Shaping a nanobody to a DUF4347 domain

The surface this nanobody covers spans helices, strands and connecting loops, with hydrophobic side chains scattered among charged ones. It belongs to a DUF4347 domain-containing protein from Actinomycetes. Every structure and binding outcome here is computed, and nothing has been measured.

Target: MSTPVPSLNVASPDCAEAFFAGRAARCVNLRHAGSLAELRTVLEGHLNTVGSPATLDLLGHSTREHHLLRLGDTPINMLDPTVARFFHALAEARLLPRLRITAVRLLGCETAVTEAGQRTLRMLARTLDLPVFGTLKPLLKSHSTADGFNPAFTHILVEASAFS

Starting nanobody: QVQLQESGGGLVQAGSSLRLACAATGSIFIFNTMGWYRQAPGKQRGMVAIIGRQGSTYYADSVKGRFTISRDNAKNTVYLQMNSLKPEDTATYYCHAVYWSLSAGTEYLYDYWGQGTQVTVSS

Co-folded model of the target and the binder:
């Protein structure tokens, strides 16, 4: 039976109007994190909820040069040791599988386009032992619904495993 | 279609070992996460152990050091080696397998549970 894929949506505080205009405010799973520490707090808090999100969707602006997703002022760059240590710690705690999250999606503009973006997606997927996705296009309002990323547009997503 | 078939349960004495297996049949994909959950009468179903496609593992505190989860991706099968069994391990053990698919612009969640196998540990 095909059902909608539930998401846990975590948005950078500075991007909600650009991606989820009007609809992000009504998303029941929407949370905000302006740093990696805040992301961990959101995830740990979600362990006490009944729902089982299938994906973790991180929403933010991309950096200008390398199109890396930012949470607040922090680009998710796995060559940055502080960022890498964060995701290794998350993986050691197996926090995402304990939430029954089966995939992570970096929902910024063109997060799968640059070499740096593709490298960080591959490193995240290896570290987390989960599929990790980025985007091939700028994100538009039509790419969202009240429940998060619009599944009609999953063709703009690409899995890290596609980058050999 | 896809079915999860558990085996290896039974009645054993405390201190004994059992090995559970769960084969996924009818699947053309390798699950992202496979695992074992258990439910004793009057209790909620709880996670026992989970394992990712690349072999990353996580265990409930109550079984850490005694139970070992493993998987064989070529056989699409997950195992639970249960050593030093205790009466509190008595439960129905359920296999769980999850795969998120993105195919032809459509995403699907494949989330399957087995029917369960009984493990009873007598003192």
């Amino acid at each position: 039976m095909s059902t909608p894929v539930p998401s846990l949506n975590v948005a950078s505080p500075d991007c909600a109007e650009a991606f989820f205009a009007g609809r992000a405010a009504r998303c029941v799973n929407l949370r905000h994190a302006g740093s990696l520490a805040e992301l961990r707090t959101v995830l740990e808090g979600h362990l006490n909820t009944v729902g089982s999100p299938a994906t973790l969707d991180l929403l933010g602006h991309s950096t200008r040069e390398h199109h890396l997703l930012r949470l607040g002022d922090t680009p998710i760059n796995m060559l940055d040791p502080t960022v890498a240590r964060f995701f290794h710690a998350l993986a050691e705690a197996r926090l995402l599988p304990r939430l029954r999250i089966t995939a992570v999606r970096l929902l910024g503009c063109e997060t799968a386009v640059t070499e740096a973006g593709q490298r960080t997606l591959r490193m995240l997927a290896r570290t987390l032992d989960l599929p990790v996705f980025g985007t091939l296009k700028p994100l538009l309002k039509s790419h969202s619904t009240a429940d998060g990323f619009n599944p009609a547009f999953t063709h703009i997503l690409v899995e890290a495993s596609a980058f050999s | 279609q896809v079915q999860l078939q558990e085996s290896g349960g039974g009645l054993v004495q405390a201190g004994s070992s059992l090995r559970l297996a769960c084969a996924a049949t009818g699947s053309i994909f390798i699950f992202n996460t496979m695992g074992w959950y258990r439910q004793a009468p009057g209790k909620q179903r709880g996670m026992v152990a989970i394992i990712g496609r690349q072999g990353s593992t996580y265990y409930a505190d109550s079984v850490k050091g005694r139970f070992t989860i493993s998987r064989d991706n070529a056989k699409n099968t997950v195992y639970l080696q249960m050593n030093s069994l205790k009466p509190e391990d008595t439960a129905t053990y359920y296999c769980h397998a999850v795969y998120w698919s993105l195919s032809a612009g459509t995403e699907y969640l494949y989330d399957y549970w087995g029917q369960g196998t009984q493990v009873t540990v007598s003192s």

Numbering runs sequentially along each chain, without an antibody scheme. Swaps are always in the binder, and each design is compared with the baseline, the best design so far.

1. Problem: Would R53P, Y58R and L102E make the binder better? Solution: Probably not; it looks far worse, with no reliable docking. In the baseline, binder R53 grazes target D129, binder Y58 lies against target A93, R94 and R98, and binder L102 rests on target F133, T154 and L157. Arginine among arginines and glutamate on a greasy patch are both plausible culprits.

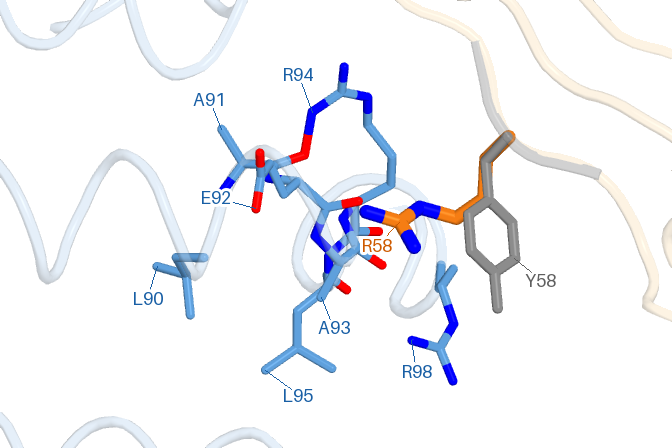
Y58R overlaid on the baseline pose near target A93, R94 and R98, with the old side chain gray, the new one orange and target residues blue. Here and below, any dashes link polar atoms that lie close in one sampled model; a bond that most other predictions lack is treated as absent in the text.

2. Problem: What's the binding verdict on R53W? Solution: Unfavorable: predicted binding is far weaker, and the model finds no convincing pose. This CDR2 arginine only brushes target D129, so contacts don't explain such a loss. Its charge may matter, or tryptophan may be too bulky.

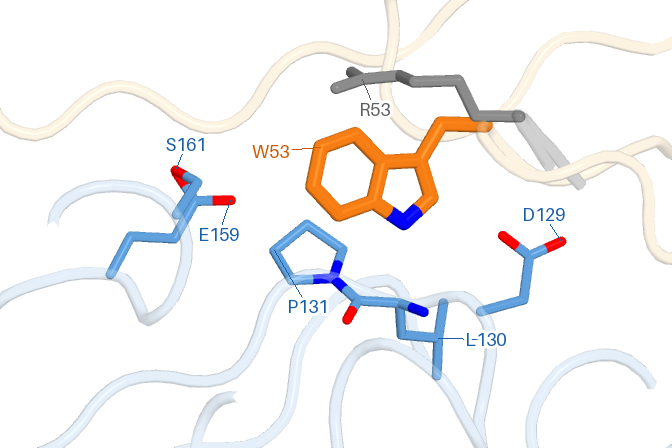
R53W near target D129, L130 and P131.

3. Problem: If the baseline acquires Y58D, L102V and Y108R, which way would binding move? Solution: Sharply downward, most likely; docking becomes uncertain. Aspartate could complement target R94 and R98 but lacks tyrosine's broad ring. Valine has less reach toward target F133, T154 and L157, and the third swap removes a ring from target S2. The blame can't be divided.

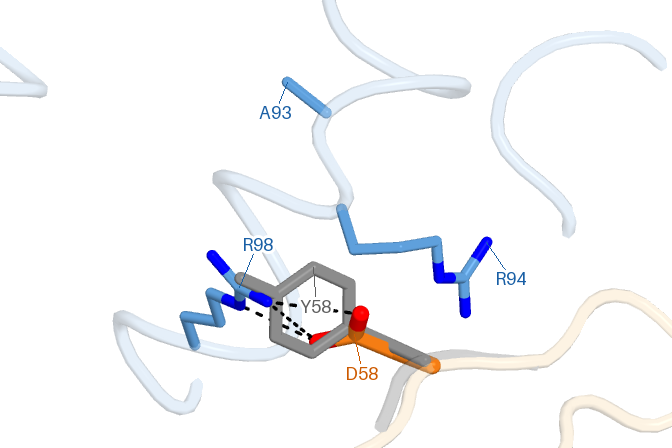
Y58D beside target A93, R94 and R98.

4. Problem: Does the design with G52L, Q54R and W100Y gain or lose affinity? Solution: It gains a great deal of predicted affinity and becomes the baseline. In CDR2, L52 packs against target P97 and D129, where glycine offered almost nothing. Binder R54 replaces glutamine's side-chain hydrogen bond to target D129 with a salt bridge and also bonds to the backbone of target R126. In CDR3, Y100 keeps tryptophan's packing on target V5, T55, A103 and F133 and adds a hydrogen bond to target R105. Binder S56 loses packing and a hydrogen bond with target D129. This design alone can't apportion the credit.

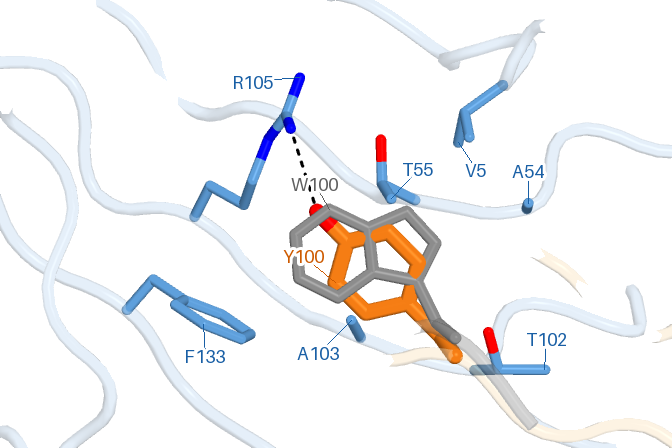
W100Y among target V5, T55, A103, R105 and F133.

5. Problem: Does R53L make the association less stable? Solution: Yes, it is predicted to be less stable. Leucine, like arginine, only skims target D129, so again contacts offer no explanation. Every replacement tried here removes a positive charge, which may help at a distance or support the loop.

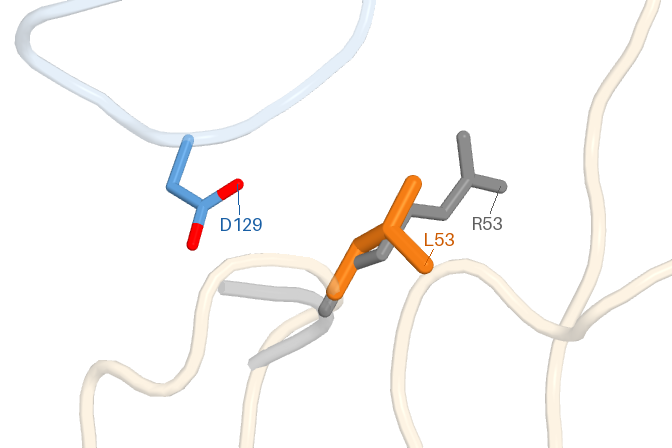
R53L next to target D129.

6. Problem: Would N32K, Y100V and Y110M improve the binder? Solution: Probably not; it looks far worse and has no trustworthy pose. Baseline N32, in CDR1, rests on target P131, and baseline Y110 on target M1. Valine can reproduce neither the reach of binder Y100 nor its hydrogen bond to target R105, making it a reasonable but unproven suspect.

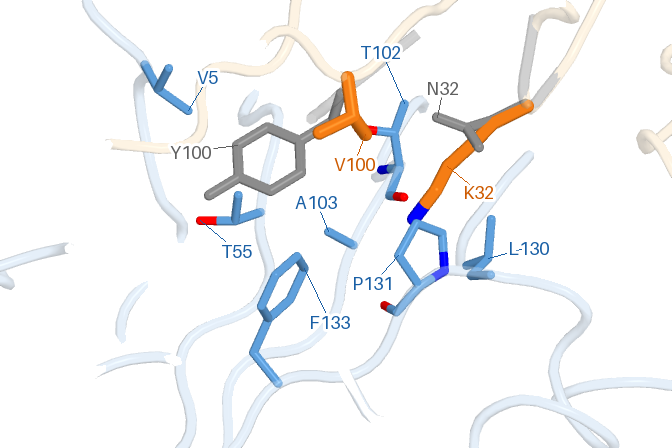
Y100V and N32K overlaid on the baseline pose, with target T55, A103, P131 and F133.

7. Problem: What's the verdict on R54Q? Solution: Indifferent: no real change in predicted binding, so R54 stays. Glutamine gives up the salt bridge to target D129 and the contacts with target R126, but keeps its packing and backbone hydrogen bond with D129. Exposed salt bridges often add little because water competes for both partners. This reversal suggests that design 4 owes its gain mainly to binder L52, Y100 or both.

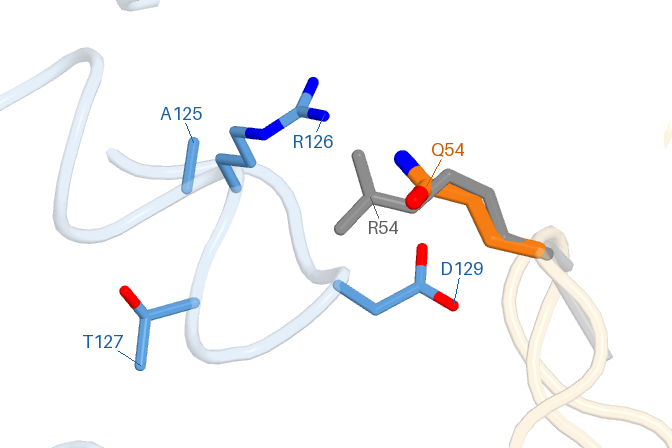
R54Q beside target R126 and D129.

8. Problem: Suppose the baseline takes on L52D, T57I and G105R; where would binding go? Solution: Far downward, most likely, with no dependable pose. Aspartate replaces leucine's packing on target P97 and D129 with a charge that could repel the latter. Binder T57 and G105 make backbone hydrogen bonds to target R94 and T154, respectively, which new side chains might disturb.

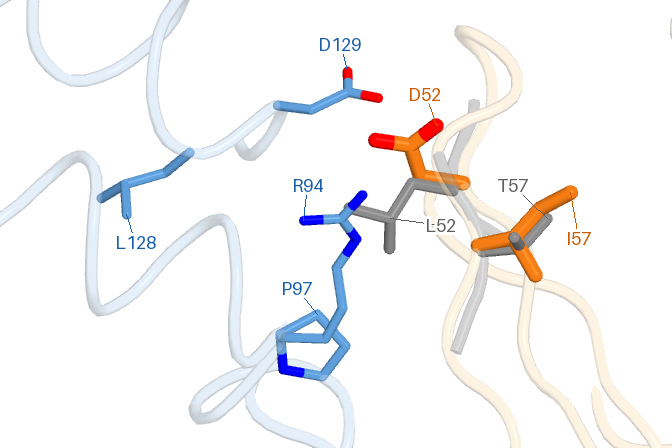
L52D and T57I overlaid on the baseline pose, near target R94, P97 and D129.

9. Problem: Does T57E gain or lose affinity? Solution: Neither; predicted affinity is conserved, and the baseline stands. The backbone hydrogen bond to target R94 survives, but glutamate forms no salt bridge with it. Binder Y37 picks up a contact with target R100, to no evident benefit. Opposite charges nearby do not necessarily pair.

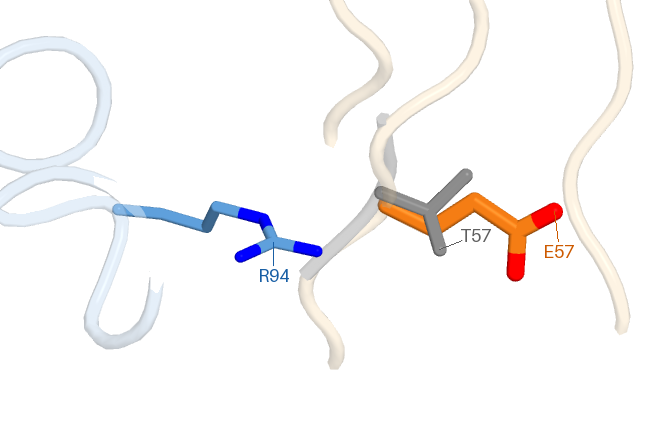
T57E next to target R94.

10. Problem: Do L52F, Y58E and H96D destabilize the association? Solution: Yes, the modelled complex is far less stable. Binder E58 and D96 do form salt bridges, with target R94 and R100 respectively. But the pose shifts: binder F52 keeps target P97 and loses D129, binder positions 50 and 58 leave target R98, and binder R54 loses its backbone-mediated bonds. The new charge pairs apparently cannot make up for the disturbed fit.

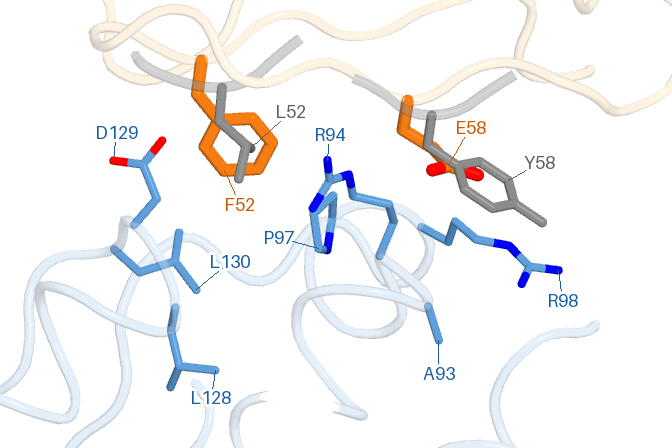
L52F and Y58E with target R94, P97, R98 and D129.

11. Problem: Would N32S, Y100H and G105R make a better binder? Solution: Probably not; it looks far worse. Binder S32 no longer rests on target P131. Binder H100 retains only target A103 from tyrosine's broad footprint, and the arginine at binder position 105 loses glycine's backbone bond to target T154. CDR1 and CDR3 both lose contact, so no single swap can be blamed.

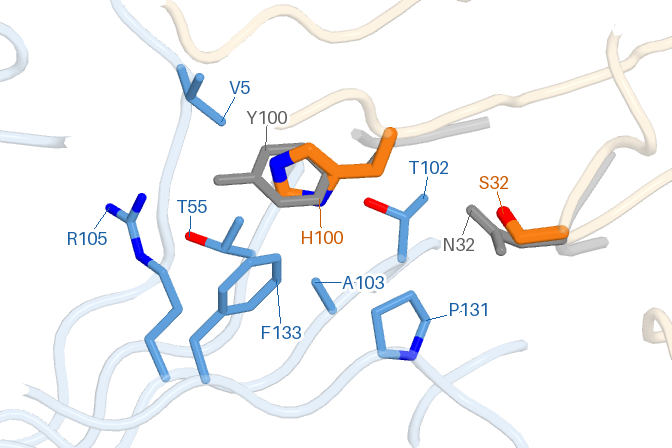
Y100H and N32S with target A103, R105, P131 and F133.

12. Problem: What's the binding verdict on T57I, Y100W and Y110I? Solution: Unfavorable: far weaker predicted binding, without a credible pose. Tryptophan lacks the hydroxyl suited to target R105, but it docks well in the starting design, so it may not be the whole story. The isoleucines could disturb the backbone bond to target R94 or the packing on target M1; neither is tested alone.

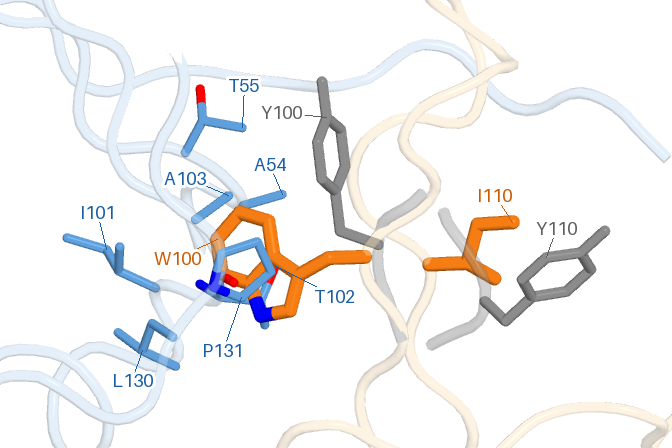
Y100W and Y110I overlaid on the baseline pose, near target T55, T102, A103 and P131.

13. Problem: If the baseline acquires R54I, V98Y and L102S, which direction would binding take? Solution: Steeply downward, most likely; the model cannot place the binder confidently. Tyrosine may crowd target T102, where binder V98 sits, and serine offers little to the patch at target F133 and L157. Isoleucine cannot form a salt bridge with target D129, though design 7 suggests that loss alone is tolerable.

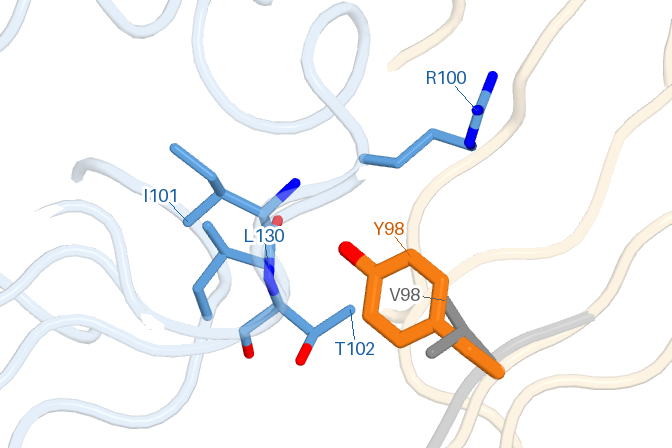
V98Y overlaid on the baseline pose, beside target R100, I101 and T102.

14. Problem: Does S56W gain or lose affinity? Solution: Neither; computed affinity holds about level, and serine stays. Tryptophan keeps the contact with target R94 and extends to target T127 and D129. This polar edge seems to have room for a large ring without rewarding it.

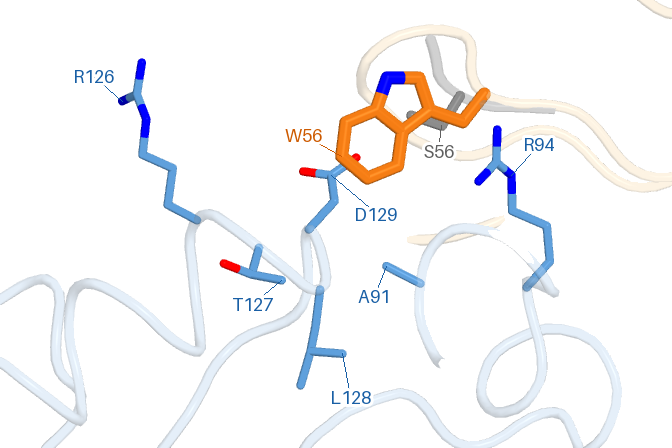
S56W near target R94, T127 and D129.

15. Problem: Does T33I make the association less stable? Solution: No, it is predicted to become more stable, and this design is the new baseline. Threonine in CDR1 hardly reaches target P97 and L130, while isoleucine packs against both. Trading a hydroxyl for a longer hydrocarbon branch probably suits these nonpolar neighbors. CDR3 also adjusts: binder V98 and D111 gain packing on target P53, while binder H96 and L109 lose it on target R100 and A54, respectively.

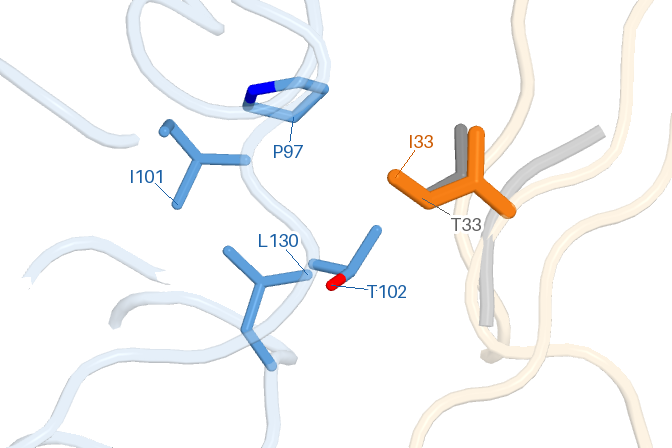
T33I beside target P97 and L130.

16. Problem: Would S56T, L102V and L109I make the binder better? Solution: Probably not; it looks worse. Binder T56 adds a hydrogen bond to target D129, and binder I109 preserves leucine's contacts with target V5 and P53. But the shorter binder V102 holds only target F133, losing T154 and L157, and binder I33 slips off target P97 and L130. Lost packing plausibly outweighs the added bond.

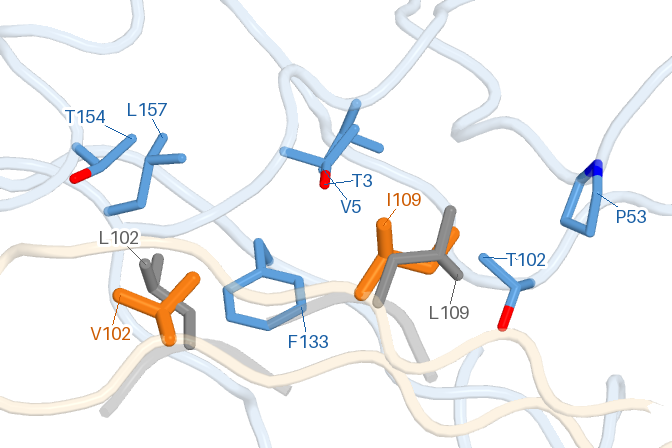
L109I and L102V with target V5, P53, F133, T154 and L157.

The best design overall is design 15, which carries T33I, G52L, Q54R and W100Y. It has a confidently modelled interface and is predicted to bind far better than the start.

Final nanobody: QVQLQESGGGLVQAGSSLRLACAATGSIFIFNIMGWYRQAPGKQRGMVAIILRRGSTYYADSVKGRFTISRDNAKNTVYLQMNSLKPEDTATYYCHAVYYSLSAGTEYLYDYWGQGTQVTVSS

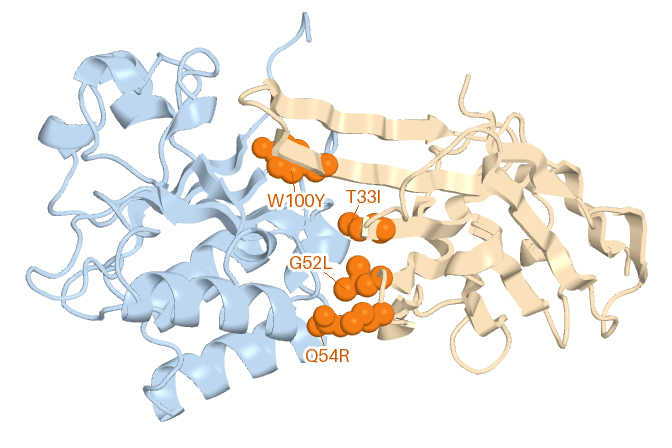
The whole final complex, with the target pale blue, the binder pale orange and side chains that differ from the start as orange spheres.

So what does this target want? The predictions favor aliphatic side chains around target P97, supplied by binder I33, I50 and L52, with I33 also covering target L130. Across the target's strands, they favor tyrosine at binder position 100, packing broadly and bonding to target R105, and a full-length leucine at 102, reaching target F133 and L157. They also favor keeping binder Y58 against target R94 and R98, and binder G105 bonded to target T154. Of these preferences, only I33 rests on a single swap.

At the edges, the predictions tolerate glutamine at binder position 54, tryptophan at 56 and glutamate at 57, without gain. They favor retaining binder R53 despite its slight contact. Designs that shrink binder positions 100 or 102, or put charges at 52, 58 or 102, all fare worse, though always alongside other swaps. Above all, the predictions favor keeping close packing over trading it for extra salt bridges.